User: The target is a bacterial glycine cleavage system transcriptional repressor.

Target sequence: MATESLIVISALGSDRPGIVHALSRTVLEYGGNILDSRMTLLGGEFAVLMLVAGEEDALARLEQDRATLEGKLDLALTLKRTRSGDTGQQALPYEVEVVAMDHPGIVHEIAEFFSGRGINIADLTTGTYAAPHTGTAMFRLHLALSIPTEHSVARLREAFLDFCEGRNLDATMTPKR

Starting binder: SERERRRRLVVEAYGTFESFFYEFKRKLEKLDPGASPEIFLIDVKHDSEKDEFTFTIYYLLNGERREEILRIKL

In silico complex, binder last:
């Protein structure tokens, strides 16, 4: 079977139409196969992560041309060789939502709760908004968790909800659909 | 060639999504003028068995998490 290598491409630039199309075209022109990608907007910047498979010589050319491509695309590019994320461990996907009045340290406290129990946070997203009736600055946090099957989800959920209640955090923890 | 045709189809899929995304952004901005849409993640997956791309836009509307999905079969 043909052996293909994996690379992650990180791209960052000012938000504008054409970034995704140009970046995807460039990857494919070099002979890369895009397996997954993720994108986000933060401030005035657009960020893209792409997981790309390709023959070794194709990926090497892409790496060699990184600086030229940065100028051509007007993007900051980072390329990192990688491997499949499949570890063979069984884990259950869960989602956590937290809403609270905004205060420093919420993200750290919640991340520490899960990391201290060996639970991987697969994705973490935060935001702020004004409460509809009061205008109070509110904080929201979404986590995607991979809970190893050796954990009791029921006990973990109970401990997490108790942790949140003691800090006046409104939280839910539910299976990912 | 088939490889070249496939490359074009994938690029077209990402271009189609980009047009879809900016149109969706404009729609959200009309609902809440002057505010940027609270799009916080775009996830793109390719299903090799179906040869289909799924583009998922995750966003917030009035504090509620929502999704908008575009599927493109190659």
């Amino acid at each position: 079977m043909a052996t293909e290598s994996l690379i992650v491409i990180s791209a960052l630039g000012s938000d504008r139409p054409g970034i995704v199309h140009a970046l995807s075209r460039t990857v494919l022109e070099y002979g890369g196969n895009i397996l997954d990608s993720r994108m986000t907007l933060l401030g005035g910047e657009f960020a893209v992560l792409m997981l790309v498979a390709g023959e070794e010589d194709a990926l090497a050319r892409l790496e060699q041309d990184r600086a030229t491509l940065e100028g051509k695309l007007d993007l900051a590019l980072t390329l990192k060789r990688t491997r499949s994320g499949d570890t063979g461990q069984q884990a259950l996907p869960y989602e956590v939502e937290v809403v609270a009045m905004d205060h420093p340290g919420i993200v750290h406290e919640i991340a520490e709760f899960f990391s201290g129990r060996g639970i991987n946070i697969a994705d973490l997203t935060t935001g702020t908004y004004a409460a509809p009736h009061t205008g109070t600055a509110m904080f929201r946090l979404h986590l995607a968790l991979s809970i190893p099957t050796e954990h009791s989800v029921a006990r973990l959920r109970e401990a997490f909800l108790d942790f949140c209640e003691g800090r006046n955090l409104d939280a839910t923890m539910t299976p990912k659909r | 060639s088939e490889r070249e045709r496939r490359r074009r189809l994938v690029v077209e899929a990402y271009g189609t999504f980009e047009s879809f995304f900016y149109e969706f952004k404009r729609k959200l901005e009309k609902l809440d003028p002057g505010a940027s849409p609270e799009i916080f993640l775009i996830d793109v997956k390719h299903d090799s068995e179906k040869d289909e791309f799924t583009f998922t836009i995750y966003y917030l509307l009035n504090g509620e998490r929502r999704e908008e999905i575009l599927r493109i079969k190659l």

Reply: All structures and outcomes here are computed predictions, with no binding measurements behind them.

User: What do the binder replacements Y14K and R65Q do?

Reply: The variant is far inferior by the score, so the starting design remains the baseline. Originally, Y14 in the binder's helix nestles among target V20, S24, I34, M39 and M50 and hydrogen-bonds to S37, while R65, on the third strand, pairs with target E95. The variant cannot be placed reliably, though lysine seems ill suited to Y14's largely nonpolar pocket.

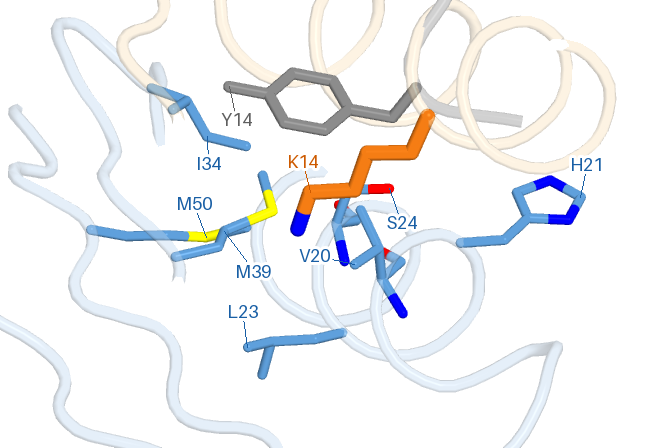
Y14K overlaid on the earlier pose near V20, I34 and M50, with the old side chain gray, the new orange and target residues blue. These views use one predicted model apiece and draw its polar contacts as dashes; some don't hold up in repeat predictions, and the text doesn't count them.

User: And K25R, in the helix?

Reply: This is expected to be a stronger binder and becomes the baseline. Arginine keeps lysine's salt bridge to target D15 and also leans against target L41, probably helped by its longer reach and flat tip.

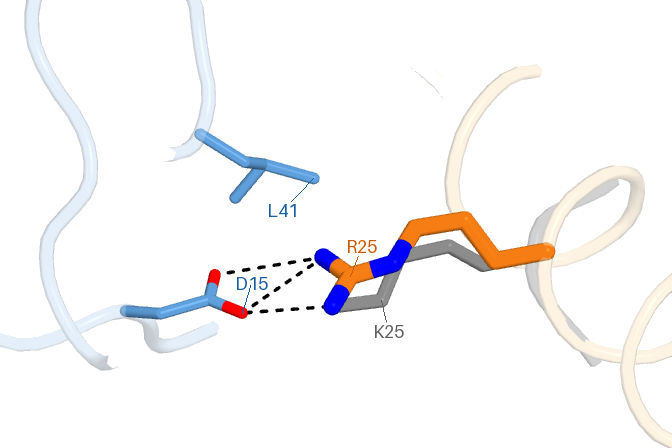
K25R with target D15 and L41.

User: How about E18T with R65Y?

Reply: By the score, the pair is far inferior. In the helix, E18 hydrogen-bonds to the backbone of target G18, I19 and V20, which the shorter threonine only grazes. Y65 lies against target E97, R140 and H142 but gives up the E95 salt bridge. Either loss could matter.

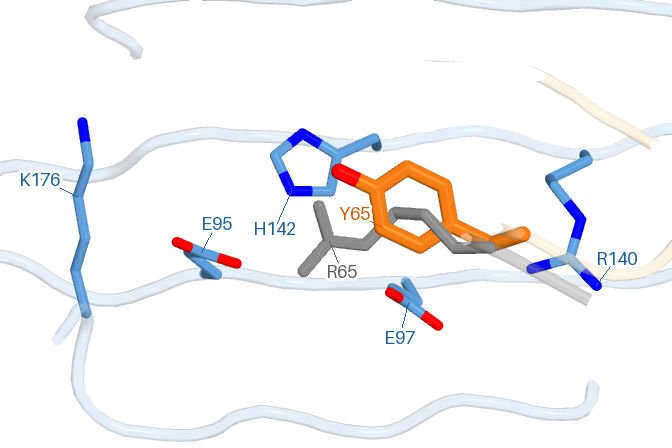
R65Y among target E95, E97, R140 and H142.

User: What about I42S and K45E, on the first strand?

Reply: A much weaker binder is expected. Serine keeps I42's backbone pairing with target M39 but loses its nonpolar contact with target F46. E45 removes a positive charge near target R38, yet finds no lasting partner.

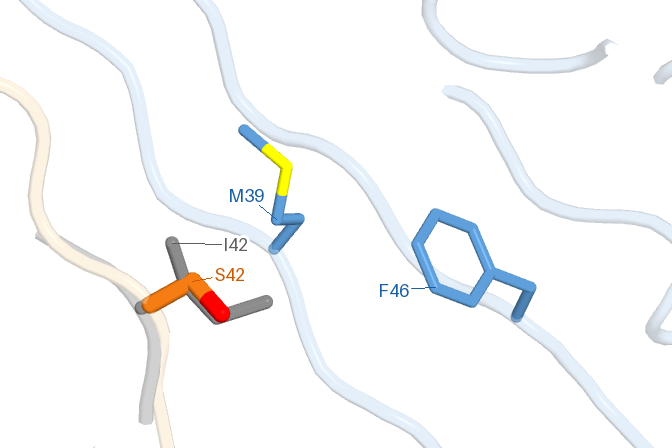
I42S beside target M39 and F46.

User: And the helix replacements R7K and R25K?

Reply: They are inferior by the score. K7 still touches target L28 but lacks arginine's hydrogen bond to the G31 backbone. K25 keeps the bridge to target D15 and loses target L41, undoing the earlier gain.

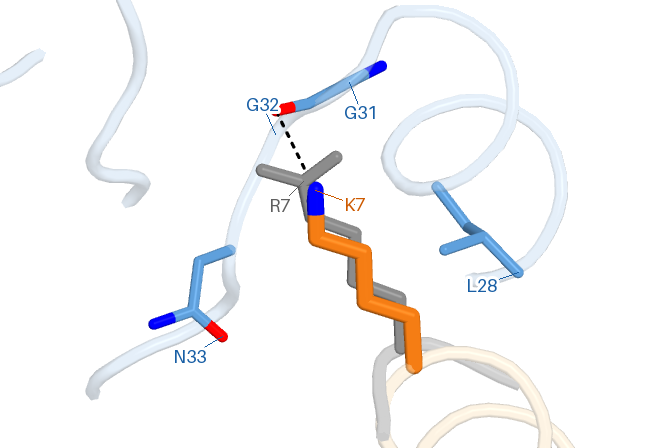
R7K near target L28, G31 and N33.

User: What happens with Y14I and F53M?

Reply: The expected result is a far weaker binder. I14 retains only target V20 and S24, losing the rest of the pocket and the S37 hydrogen bond, so being nonpolar seems insufficient. On the second strand, F53 merely brushes target I34, and methionine makes no lasting contact.

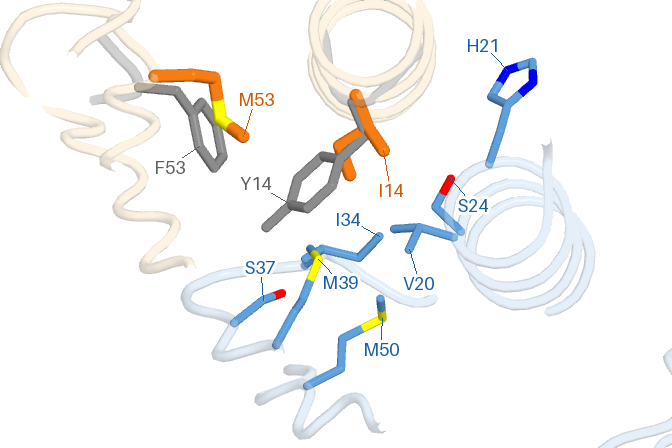
Y14I and F53M with target V20, S24, I34 and S37.

User: How do I42L and V44T fare?

Reply: This round is inferior by the score. Both strand positions keep their backbone pairing, with target M39 and S37 respectively, but leucine misses target F46. Threonine's hydroxyl adds hydrogen bonds to S37, without the pair coming out ahead.

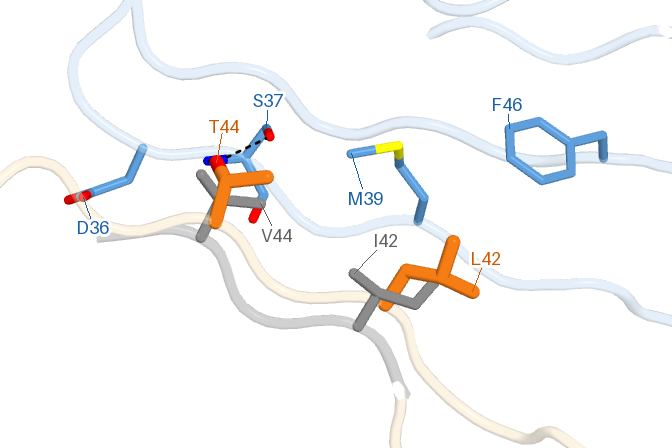
I42L and V44T opposite target S37, M39 and F46.

User: And V11R with K45R?

Reply: That is expected to be a much weaker binder. From the helix, V11 rests on target R25 and L28; arginine loses L28 and puts a positive side chain beside target R25. R45 gains a salt bridge to target D36 but remains near the positive R38. Binder Y22 also loses its hydrogen bonds to target D15 and R16.

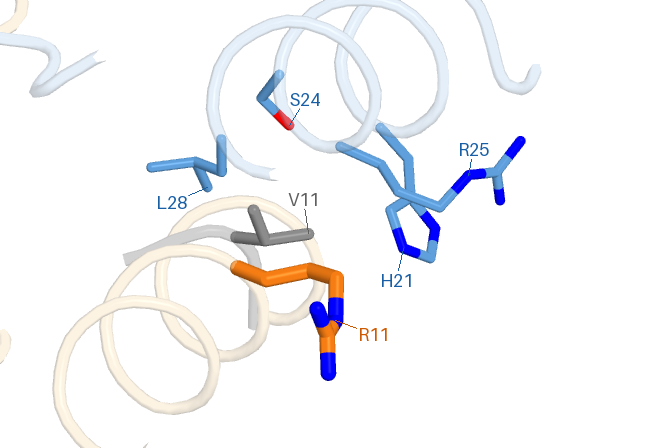
V11R near target R25 and L28.

User: What does R25Y do?

Reply: It is far inferior by the score, and no dependable pose emerges. Tyrosine cannot form the salt bridge that both lysine and arginine make with target D15, which suggests the positive charge matters.

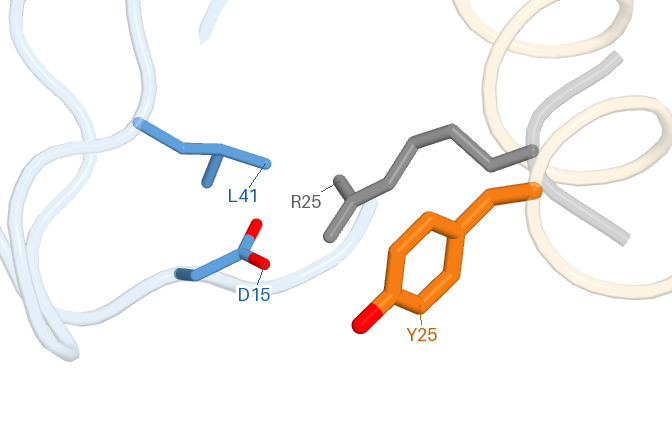
R25Y with target D15 and L41.

User: What of I42V and K45Y?

Reply: Together they are expected to give a far weaker binder. The smaller valine still pairs with target M39 but falls short of F46, and Y45 finds no regular partner. Binder Y14 also slips off target M50.

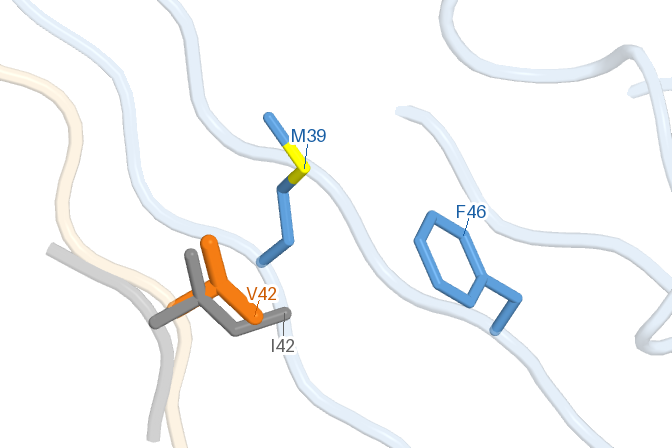
I42V beside target M39 and F46.

User: And F17H with S36P?

Reply: By the score, this variant is far inferior. In the helix, F17 only skims target M39, and histidine has no lasting contact; loop position 36 has none before or after. These contacts explain little, although binder Y14 loses target M39 and M50, perhaps through an indirect shift.

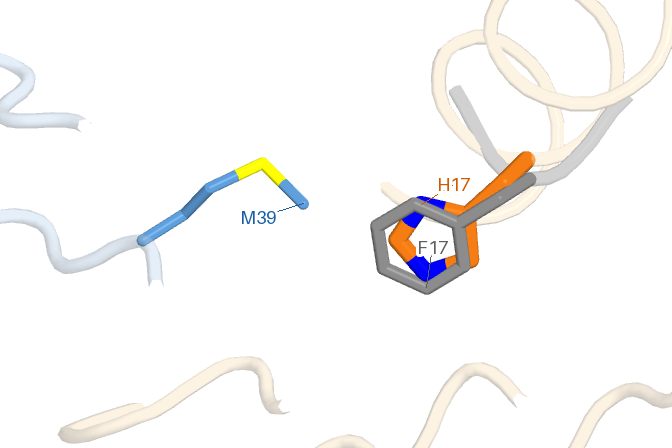
F17H near target M39.

User: How about I42L with K45P?

Reply: A far weaker binder is expected. L42 pairs with the backbone of target S37 instead of M39, and binder D43 loses its salt bridge to target R38. The strand seems to have slid, possibly because P45, which makes no lasting contact, lacks the backbone NH that strands use for pairing.

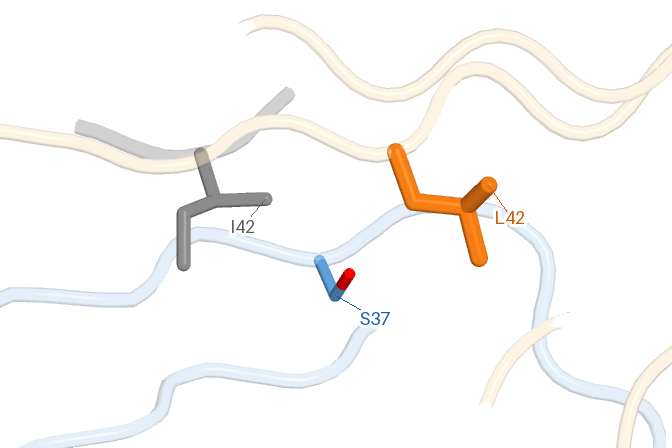
I42L near target S37, with the old binder overlaid on the new pose.

User: What about V10I and E38V?

Reply: They are about level with the baseline by the score, so it stays. Helix position 10 goes from brushing target I34 to brushing N33, and strand position 38 only grazes target T128 either way. Binder I42 loses target F46 here too, so that contact seems dispensable.

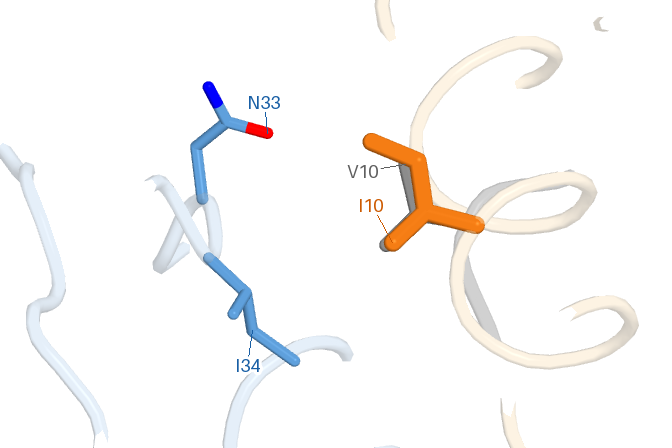
V10I near target N33 and I34.

User: And R7L with Y14M?

Reply: The combination is far inferior by the score. L7 keeps target L28, but its side chain cannot hydrogen-bond to G31. M14 touches only target S24, leaving most of tyrosine's pocket unused.

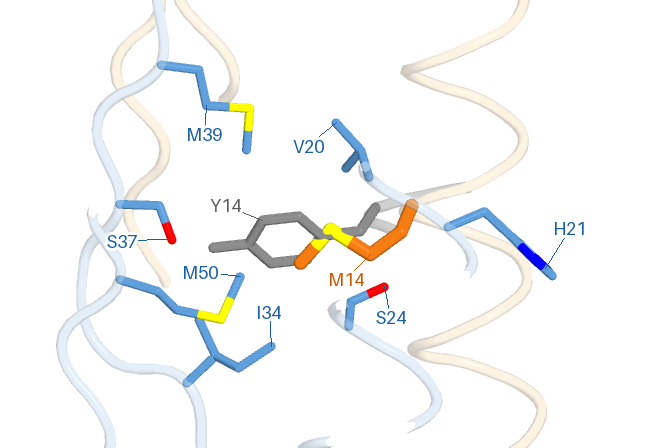
Y14M with target V20, S24, I34, S37 and M50.

User: What do F40Q and D43L do on the first strand?

Reply: They are expected to make a stronger binder, and both enter the baseline. Q40 keeps the backbone bond to target T40, and where phenylalanine rested on T125, its amide hydrogen-bonds to the T126 backbone. L43 trades a salt bridge with target R38 for nonpolar contact, presumably along arginine's hydrocarbon stem. Their contributions cannot be separated.

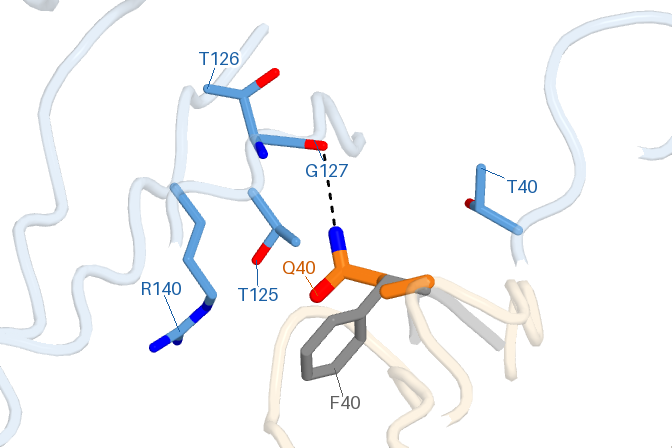
F40Q with target T40, T125 and T126.

User: And R3Q with E38Q?

Reply: This pair is superior by the score and is carried forward. Position 3, in the helix, has no lasting target contact either way. E38 only skims target T126 to T128, whereas glutamine, whose amide can also donate hydrogen bonds, bonds to the T128 backbone. That is the likelier cause, though it is not tested alone.

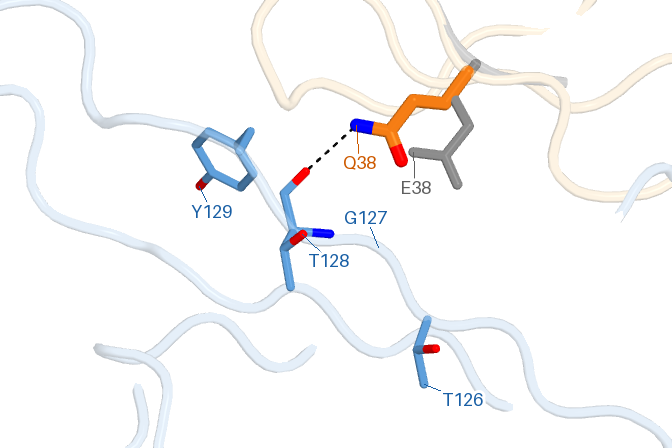
E38Q beside target T126, G127 and T128.

User: What does E18K do?

Reply: It is expected to be a weaker binder. E18 hydrogen-bonds to the target backbone from G18 to H21, where a helix begins and exposed NH groups suit a negative charge. Lysine merely touches G18. Like threonine earlier, it apparently cannot cap that helix.

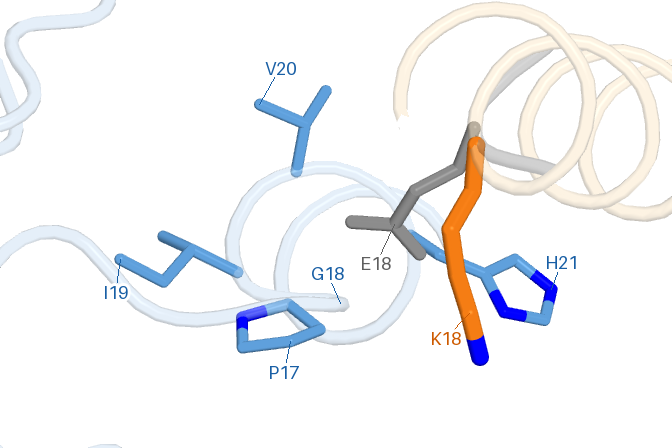
E18K near target G18, I19, V20 and H21.

User: And Y14R with L41M?

Reply: The variant is far inferior by the score and has no trustworthy pose. In the baseline, binder L41 on the first strand rests on target D123 and T125. Methionine's effect there is unclear, but arginine, like lysine, seems a poor match for Y14's pocket.

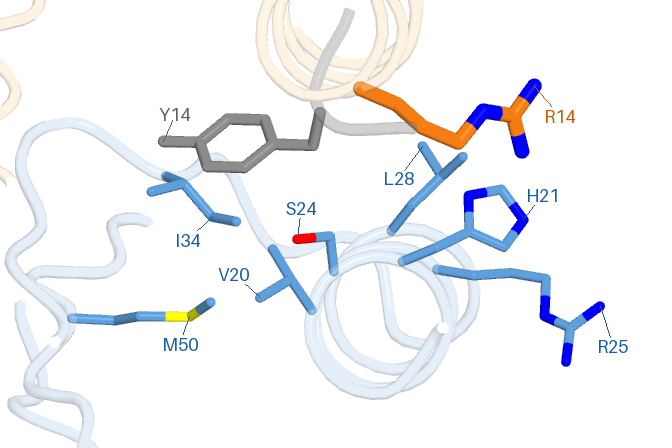
Y14R with target V20, S24, I34 and M50.

User: Which design is best overall?

Reply: The one carrying K25R, F40Q, D43L, R3Q and E38Q. It is far superior to the start by the score, with a confidently predicted interface.

Final sequence: SEQERRRRLVVEAYGTFESFFYEFRRKLEKLDPGASPQIQLILVKHDSEKDEFTFTIYYLLNGERREEILRIKL

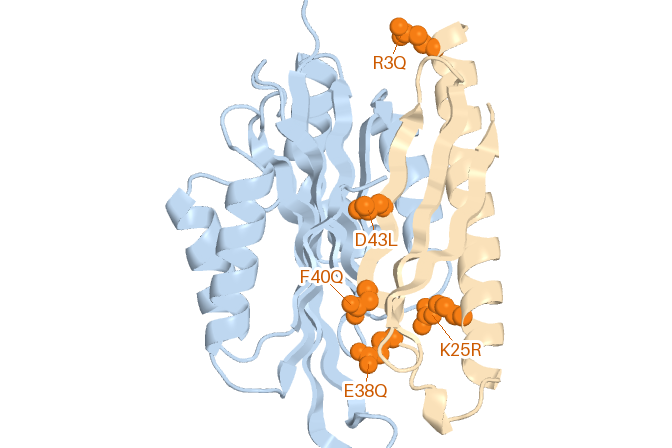
The final complex, with the target pale blue, the binder pale orange and side chains that differ from the start as orange spheres.

User: What does this target want from a binder?

Reply: The predictions favor a helix and a strand working together. On the binder's helix, they favor tyrosine at 14, filling the pocket around target V20, I34 and M50 while bonding to S37, although every replacement there comes with another change. Single replacements support glutamate at 18, to cap the target helix, and arginine at 25, to reach target D15 and L41. Arginine at 7 and valine at 11 appear to suit the surface around target L28.

On the strand, the predictions favor backbone pairing from positions 42 and 44 to target M39 and S37, with isoleucine and valine retained. Glutamines at 38 and 40 reach the target backbone at T128 and T126, and leucine at 43 lies against target R38.

They disfavor charged or nonaromatic residues at 14, losing the negative charge at 18 or the positive charge at 25, and probably proline in the pairing strand.